Design review of a nanobody against a Virgisporangium anti-sigma factor antagonist

The site on this anti-sigma factor antagonist from Virgisporangium is a mostly helical surface where leucine, valine and alanine lie among serine, threonine and basic residues. A binder has to cover nonpolar groups there while leaving their polar neighbours a partner or access to water. Every structure and binding outcome here is computed, and nothing has been measured.

Target sequence: MTVDPGTQLTVQPVGDDVVRVSGELDIRTCERLERMAGALVDNGHRVVLDLGELTFCDSTGLAVLVRLHKRAEAAGGTLVLRSPVPRVHNLLTLTGLTRLFRVE

Starting nanobody sequence: DVQLVESGGGLVNPGGSLRLSCAASGRTSSIKVMGWFRQAPGKEREFVVAIEGGRAYYDAVSLEGRFTISRDNAKNTVYLQINSLRPEDTAVYYCASGNELFEVGDGLILIPAYWGQGTLVTVSS

Modelled complex:
């Protein structure tokens, strides 16, 4: 597992189809998440993104999460957002995305 | 950065009409989609309508034919005409801008990068 020194986002597989996402999800870091989680959701399984250590997300990050959701559905799977911190959960609420995502 | 300023809210009688405006300023060349959300008292904020490339995209509720969005690209301003106002339209209306519209389920969502301050529309009962 490597941390991109310029982006401060860590994407770490921690189990079968479970990925821990830590740090900040924005325009500088979102492509890494999209590539790594995209590969998992393309398998059509239930994929969990553990957001418990994701401290920041902006509209660019939300767009990646929506694209991953659509990609999972297209593959016949499910994307689950686990334990978003209050700041991130509030962003989902403000944008109306709590209805889209399965949040645990 | 982009700044969005709404205007046009107020108190109206049922059946009346209002025209809301949202003027964008700042780095407006980066704005691809503009639209409106609303938040009724005690409810979550909800998407209403957006415009991209001159084409309007309505949420299902807005398709009752009462809401019309338009955009003046020269002024970087969007308008929301709301006709036949009902008490359930009472809400703070927020202008929003961003880069993408998504089809999600049977509806659409704008993912905003920027929000306005909101303008209150009150429809008397």
């Amino acid at each position: 597992m490597t941390v991109d020194p310029g982006t401060q986002l860590t994407v770490q597989p921690v189990g079968d189809d479970v990925v821990r996402v830590s740090g900040e999800l924005d325009i500088r870091t979102c492509e890494r998440l999209e590539r790594m989680a995209g590969a998992l959701v393309d398998n059509g399984h239930r994929v969990v993104l553990d957001l418990g250590e994701l401290t920041f997300c902006d509209s660019t990050g939300l767009a990646v999460l929506v694209r991953l959701h659509k990609r999972a559905e297209a593959a016949g799977g499910t994307l689950v957002l686990r334990s978003p911190v209050p700041r991130v959960h509030n962003l989902l609420t403000l944008t109306g995305l709590t209805r889209l995502f399965r949040v645990e | 950065d982009v700044q969005l300023v709404e205007s046009g809210g107020g108190l109206v009688n049922p059946g009346g009409s209002l025209r809301l405006s949202c003027a964008a300023s700042g780095r407006t060349s980066s704005i691809k989609v503009m639209g409106w959300f609303r938040q009724a008292p005690g409810k979550e904020r909800e998407f209403v309508v957006a415009i991209e490339g001159g084409r309007a995209y309505y949420d299902a509720v807005s398709l009752e034919g009462r809401f019309t969005i338009s955009r003046d690209n020269a002024k970087n301003t969007v308008y929301l005409q709301i006709n036949s106002l009902r008490p359930e339209d009472t809400a703070v209306y927020y202008c929003a801008s961003g880069n993408e519209l998504f089809e999600v389920g049977d509806g659409l969502i704008l993912i905003p990068a920027y929000w306005g301050q909101g303008t209150l529309v009150t429809v008397s009962s």

Numbering runs sequentially along each chain, with no antibody scheme applied. In the starting model, the binder's CDR3 loop makes most of the contacts, while framework residues Glu44, Arg45 and Trp115 meet the target's Thr93, Leu94 and Thr95, respectively. Each variant adds a mutation to the baseline, the best design up to that point, and is judged against it.

Pro112→Lys yields a binder predicted to grip the target far less firmly than the baseline. This CDR3 proline rests against the target's Thr95, and with lysine the complex cannot be modelled reliably. Proline restricts the backbone, so a flexible, charged replacement may unsettle the loop as well as the local contact. The starting design remains the baseline.

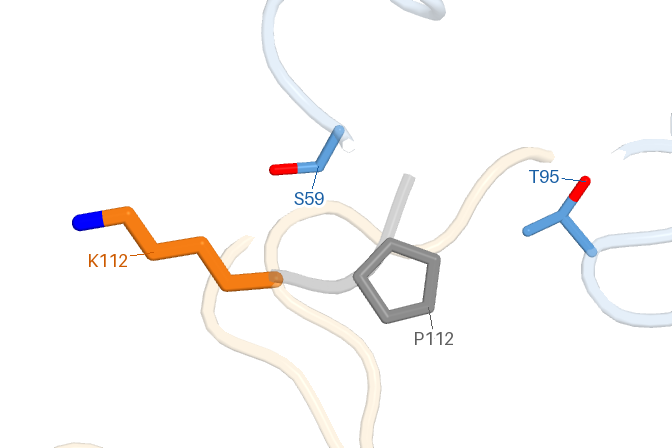
Pro112→Lys near the target's Ser59 and Thr95, with the old side chain in gray, the new one in orange and target residues in blue. Throughout, dashed lines are the polar contacts of just the one model drawn; the text counts only contacts that most of the models share.

Predicted affinity improves with Leu110→Phe. The CDR3 leucine has no consistent contact with the target, and the phenylalanine only grazes the target's Thr95. Elsewhere, the binder's Glu100 gives up a salt bridge to the target's Arg67 and settles against Ala63, while binder Pro112 comes away from Thr95. These contacts do not readily explain the gain, though the ring may alter how the loop sits. Phe110 is carried forward.

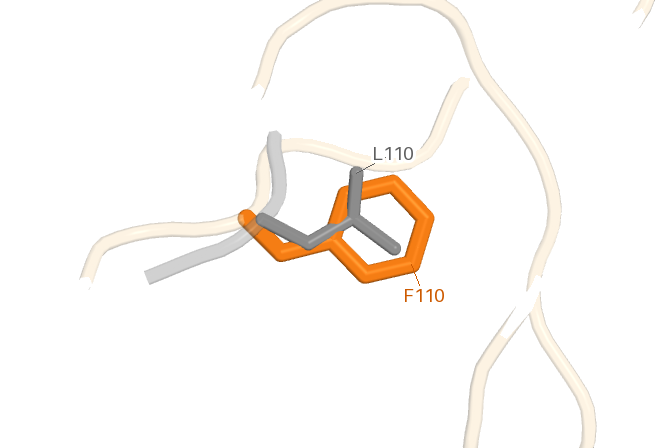
Leu110→Phe, with no target residue near enough to be drawn.

Following Phe102→Asn, the binder is expected to bind more weakly. The CDR3 phenylalanine lies across the target's Ala63, Val66 and Arg67, whereas asparagine leaves Ala63 and merely brushes the others. A small polar amide is probably a poor substitute for a ring that covers both nonpolar side chains and part of the arginine. Phe102 stays.

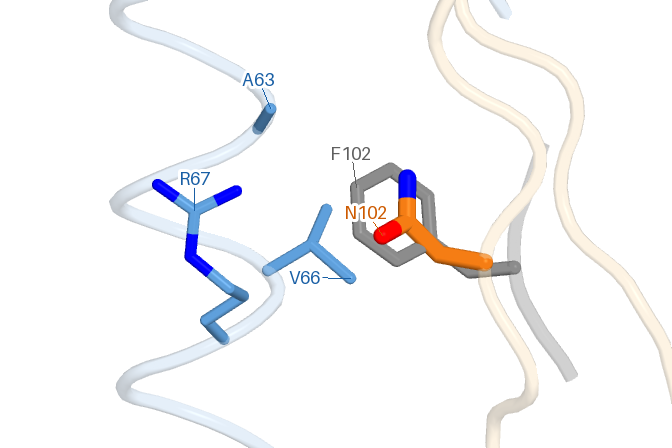
Phe102→Asn beside the target's Ala63, Val66 and Arg67.

The modelled interface after Gly53→Asp is about as stable as before. Neither residue at this CDR2 position keeps a contact with the target, so the added charge presumably has little to act on. The mutation is not kept.

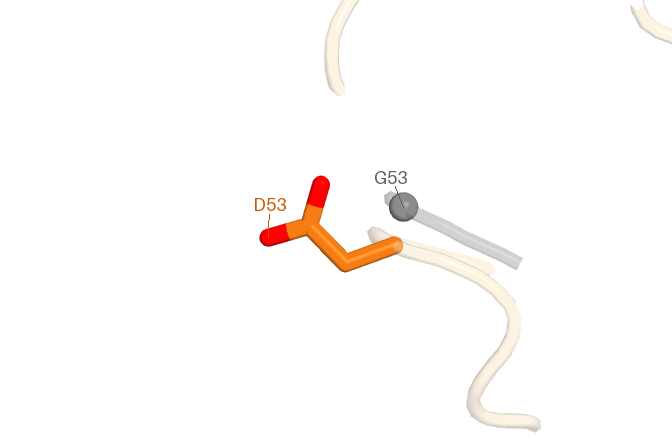
Gly53→Asp, with no target residue close enough to show.

For Val104→Ile, the predicted binding verdict is roughly steady. The CDR3 valine touches the target's Lys70 and Leu100, and isoleucine retains only Lys70. The extra carbon finds no new partner, and losing the Leu100 contact appears to cost little. The baseline keeps valine.

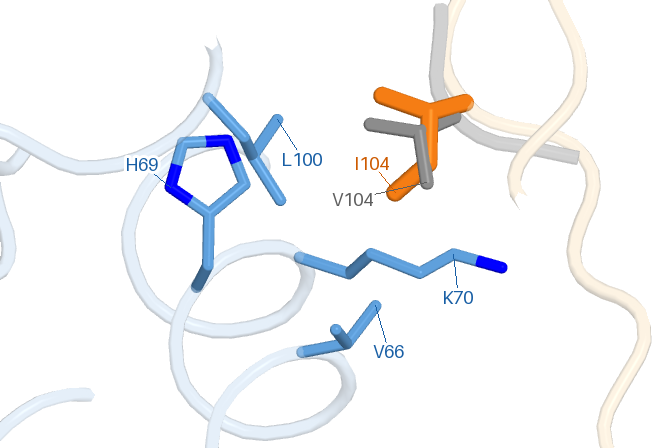
Val104→Ile among the target's Val66, His69, Lys70 and Leu100.

After Ile111→Lys, computed affinity is far lower. The CDR3 isoleucine nestles among the target's Ser59, Leu62, Ala63 and Val66, and the lysine variant has no dependable bound structure. The likely difficulty is burying a positive charge on a largely nonpolar patch, where it would lose water with little compensation. Ile111 is retained.

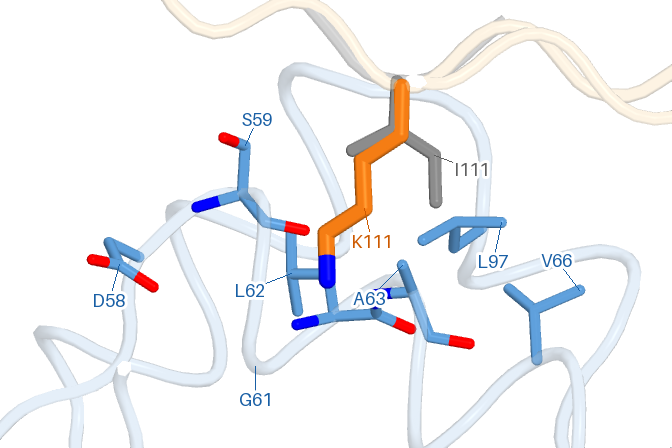
Ile111→Lys laid onto the earlier design's pose, with target residues including Ser59, Leu62, Ala63, Val66 and Leu97.

Glu100→Tyr gives a binder predicted to hold the target much more firmly. In the baseline, this CDR3 glutamate only leans on the target's Ala63, its salt bridge already gone. Tyrosine keeps Ala63, extends over the target's Ser59 and Thr60, and forms a hydrogen bond to Thr60. It probably suits this mixed surface because it combines a broad ring for packing with hydrogen bonding, and carries no charge to bury. Tyr100 joins Phe110 in the baseline.

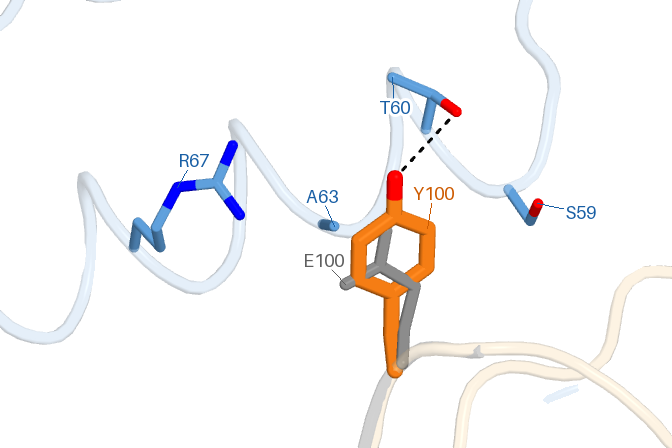
Glu100→Tyr beside the target's Ser59, Thr60, Ala63 and Arg67.

With Ile109→Phe, modelled affinity improves. The CDR3 isoleucine reaches only the target's Leu97, while phenylalanine also covers the loop residue Gly96 and the helical Arg99 and Leu100. The binder's Ile111 trades the target's Ala63 for Leu97, and binder Glu103 loses a backbone hydrogen bond to the target's Lys70. The wider coverage seems to outweigh those losses, perhaps helped by glycine leaving room for a flat ring. Phe109 enters the baseline.

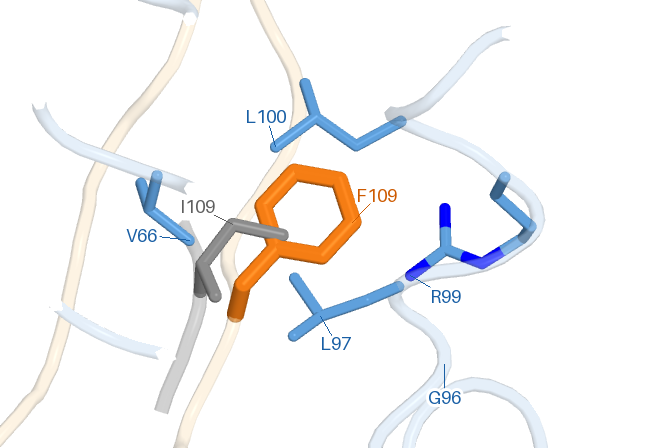
Ile109→Phe near the target's Val66, Gly96, Leu97, Arg99 and Leu100.

Following Phe102→Trp, predicted binding is much weaker. Tryptophan still meets the target's Ala63 and Val66 but loses Arg67, and the binder's Tyr100 no longer hydrogen bonds to the target's Thr60. The larger ring may fit only by disturbing its neighbours, so aromatic character alone does not seem sufficient here. The baseline is unchanged.

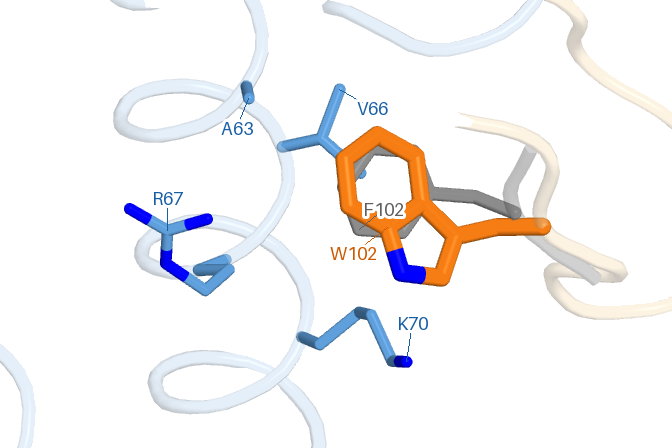
Phe102→Trp with the target's Ala63, Val66, Arg67 and Lys70.

With Phe102→Val, the computed interface is far less stable. Valine holds on to the target's Val66 but loses Ala63 and Arg67. The binder's Glu103 regains its backbone hydrogen bond to the target's Lys70, and binder Ile111 returns to Ala63, without making up the difference. Taken with asparagine and tryptophan, this suggests that the position depends on phenylalanine's particular size and shape, and it stays.

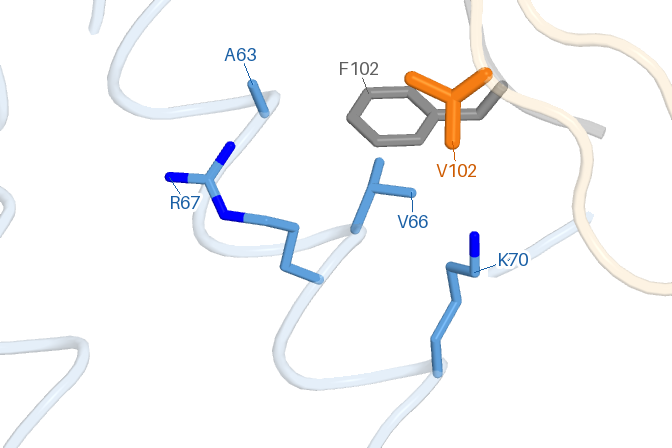
Phe102→Val with the target's Ala63, Val66, Arg67 and Lys70.

The predicted verdict on Phe109→Val is that binding worsens. Valine touches only the target's Leu97, giving up Gly96, Arg99 and Leu100. The binder's Ile111 moves from Leu97 back to Ala63, and the backbone hydrogen bond between binder Glu103 and target Lys70 returns. This recreates the pattern seen with isoleucine at 109, suggesting that branched aliphatic side chains lack the reach to cover this patch. Phe109 remains.

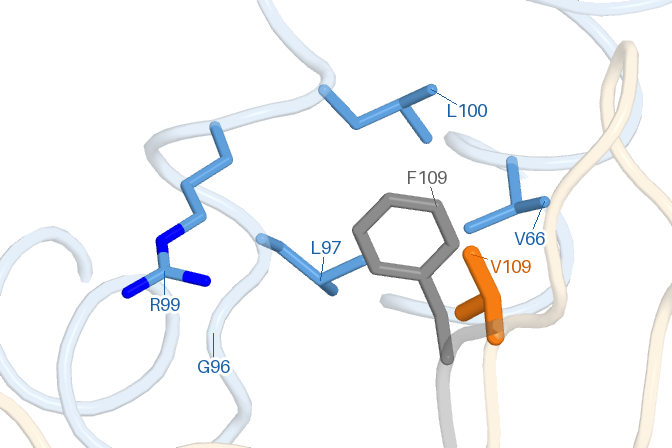
Phe109→Val near the target's Val66, Gly96, Leu97, Arg99 and Leu100.

After Lys32→Ser, the expected affinity is about the same. This CDR1 position has no lasting contact with the target in either form, which probably explains why removing its charge matters so little. Lysine stays in the baseline.

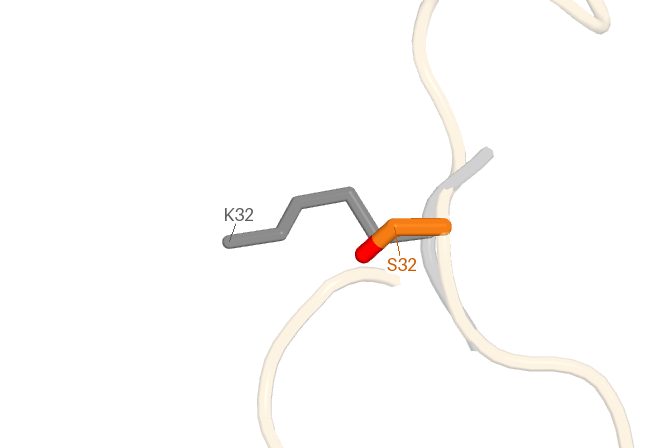
Lys32→Ser, with no target residue within drawing range.

Tyr100→Thr yields a binder with a much looser predicted grip. Threonine makes only glancing contact with the target's Ala63, and the packing on Ser59 and Thr60 disappears along with the hydrogen bond to Thr60. Threonine also has a hydroxyl, but it is apparently too short to do tyrosine's job. Packing and hydrogen bond are lost together, so their contributions cannot be separated. Tyr100 is kept.

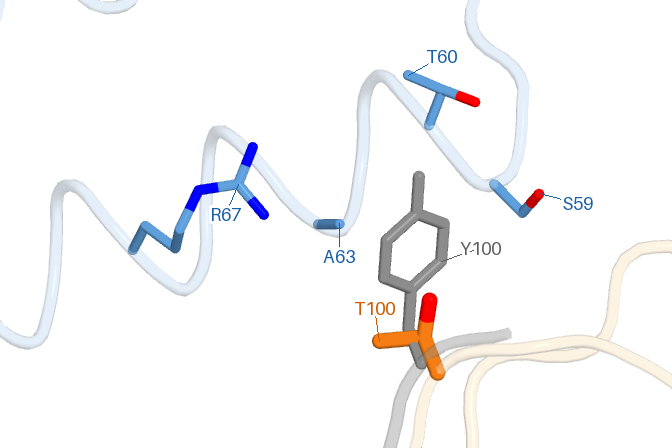
Tyr100→Thr beside the target's Ser59, Thr60, Ala63 and Arg67.

Modelled affinity after Ile111→His is sharply reduced. The isoleucine now sits against the target's Ser59, Leu62 and Leu97, and histidine, like lysine earlier, leaves the bound arrangement uncertain. Histidine is often neutral, so the shared problem may be polarity or shape as much as charge. The baseline keeps Ile111.

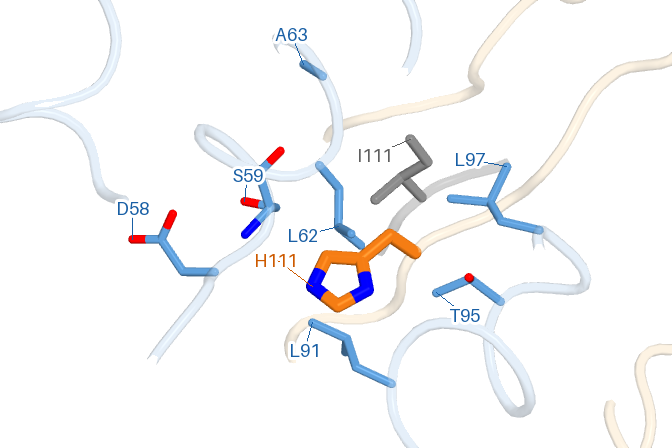
Ile111→His among target residues including Ser59, Leu62, Ala63, Thr95 and Leu97.

Following Phe109→Tyr, the binder is predicted to bind about as strongly as before. Tyrosine keeps the target's Gly96, Leu97 and Leu100 but drops Arg99. The ring seems to supply what matters, with the arginine contact dispensable and the hydroxyl adding no evident benefit. Phenylalanine stays.

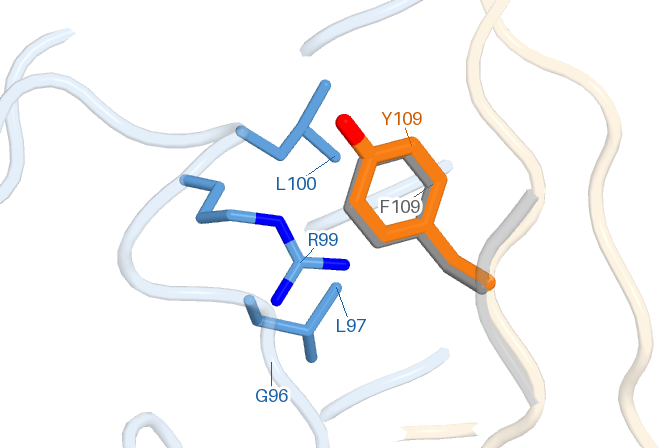
Phe109→Tyr against the target's Gly96, Leu97, Arg99 and Leu100.

The interface after Phe109→Trp is computed to be about as stable as the baseline's. Tryptophan covers the target's Gly96, Leu97, Arg99 and Leu100, just as phenylalanine does. Unlike position 102, this position appears to have room for a larger ring, though the extra bulk reaches no new partner. The mutation is not adopted.

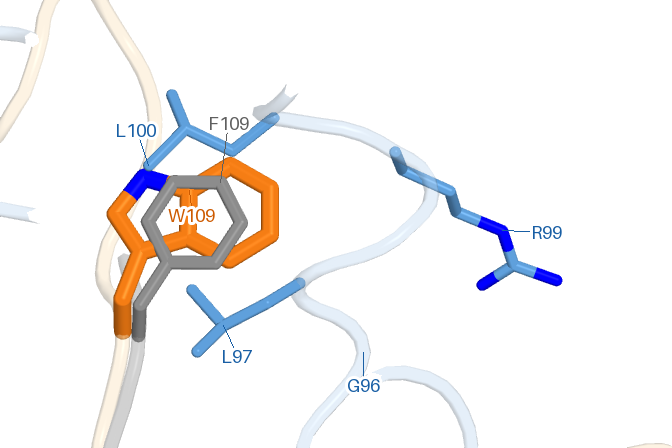
Phe109→Trp against the target's Gly96, Leu97, Arg99 and Leu100.

The best design overall is Glu100→Tyr + Ile109→Phe + Leu110→Phe. It is predicted to bind far better than the starting nanobody, and its interface is modelled with confidence.

Final nanobody sequence: DVQLVESGGGLVNPGGSLRLSCAASGRTSSIKVMGWFRQAPGKEREFVVAIEGGRAYYDAVSLEGRFTISRDNAKNTVYLQINSLRPEDTAVYYCASGNYLFEVGDGLFFIPAYWGQGTLVTVSS

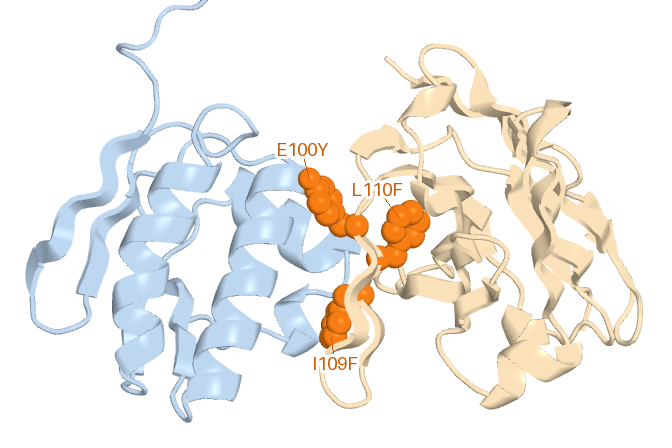
The whole final complex, with the target in pale blue, the binder in pale orange and side chains that differ from the start as orange spheres.

For this target, the predictions favor a CDR3 that lays aromatic rings across the helical surface and holds an aliphatic side chain against its leucines. At binder position 100 they favor tyrosine, covering the target's Ser59, Thr60 and Ala63 and hydrogen bonding to Thr60. At 102 they favor phenylalanine over the target's Ala63, Val66 and Arg67. Position 109 accepts phenylalanine, tyrosine or tryptophan on the target's Gly96, Leu97 and Leu100, and 111 is best left as isoleucine against Ser59, Leu62 and Leu97. Phe110 is also favored, although its role is unclear. The binder's Val104 and framework Glu44 and Arg45 complete the interface, the framework pair untested by mutation.

The predictions argue against lysine or histidine at binder position 111, lysine at 112, glutamate or threonine at 100, small branched side chains at 109, and either smaller or bulkier replacements at 102. The mutations tried in CDR1 and CDR2 make little computed difference. Higher predicted affinity twice accompanies the loss of a salt bridge or backbone hydrogen bond, so preserving those particular bonds appears to matter less than a well-fitted CDR3.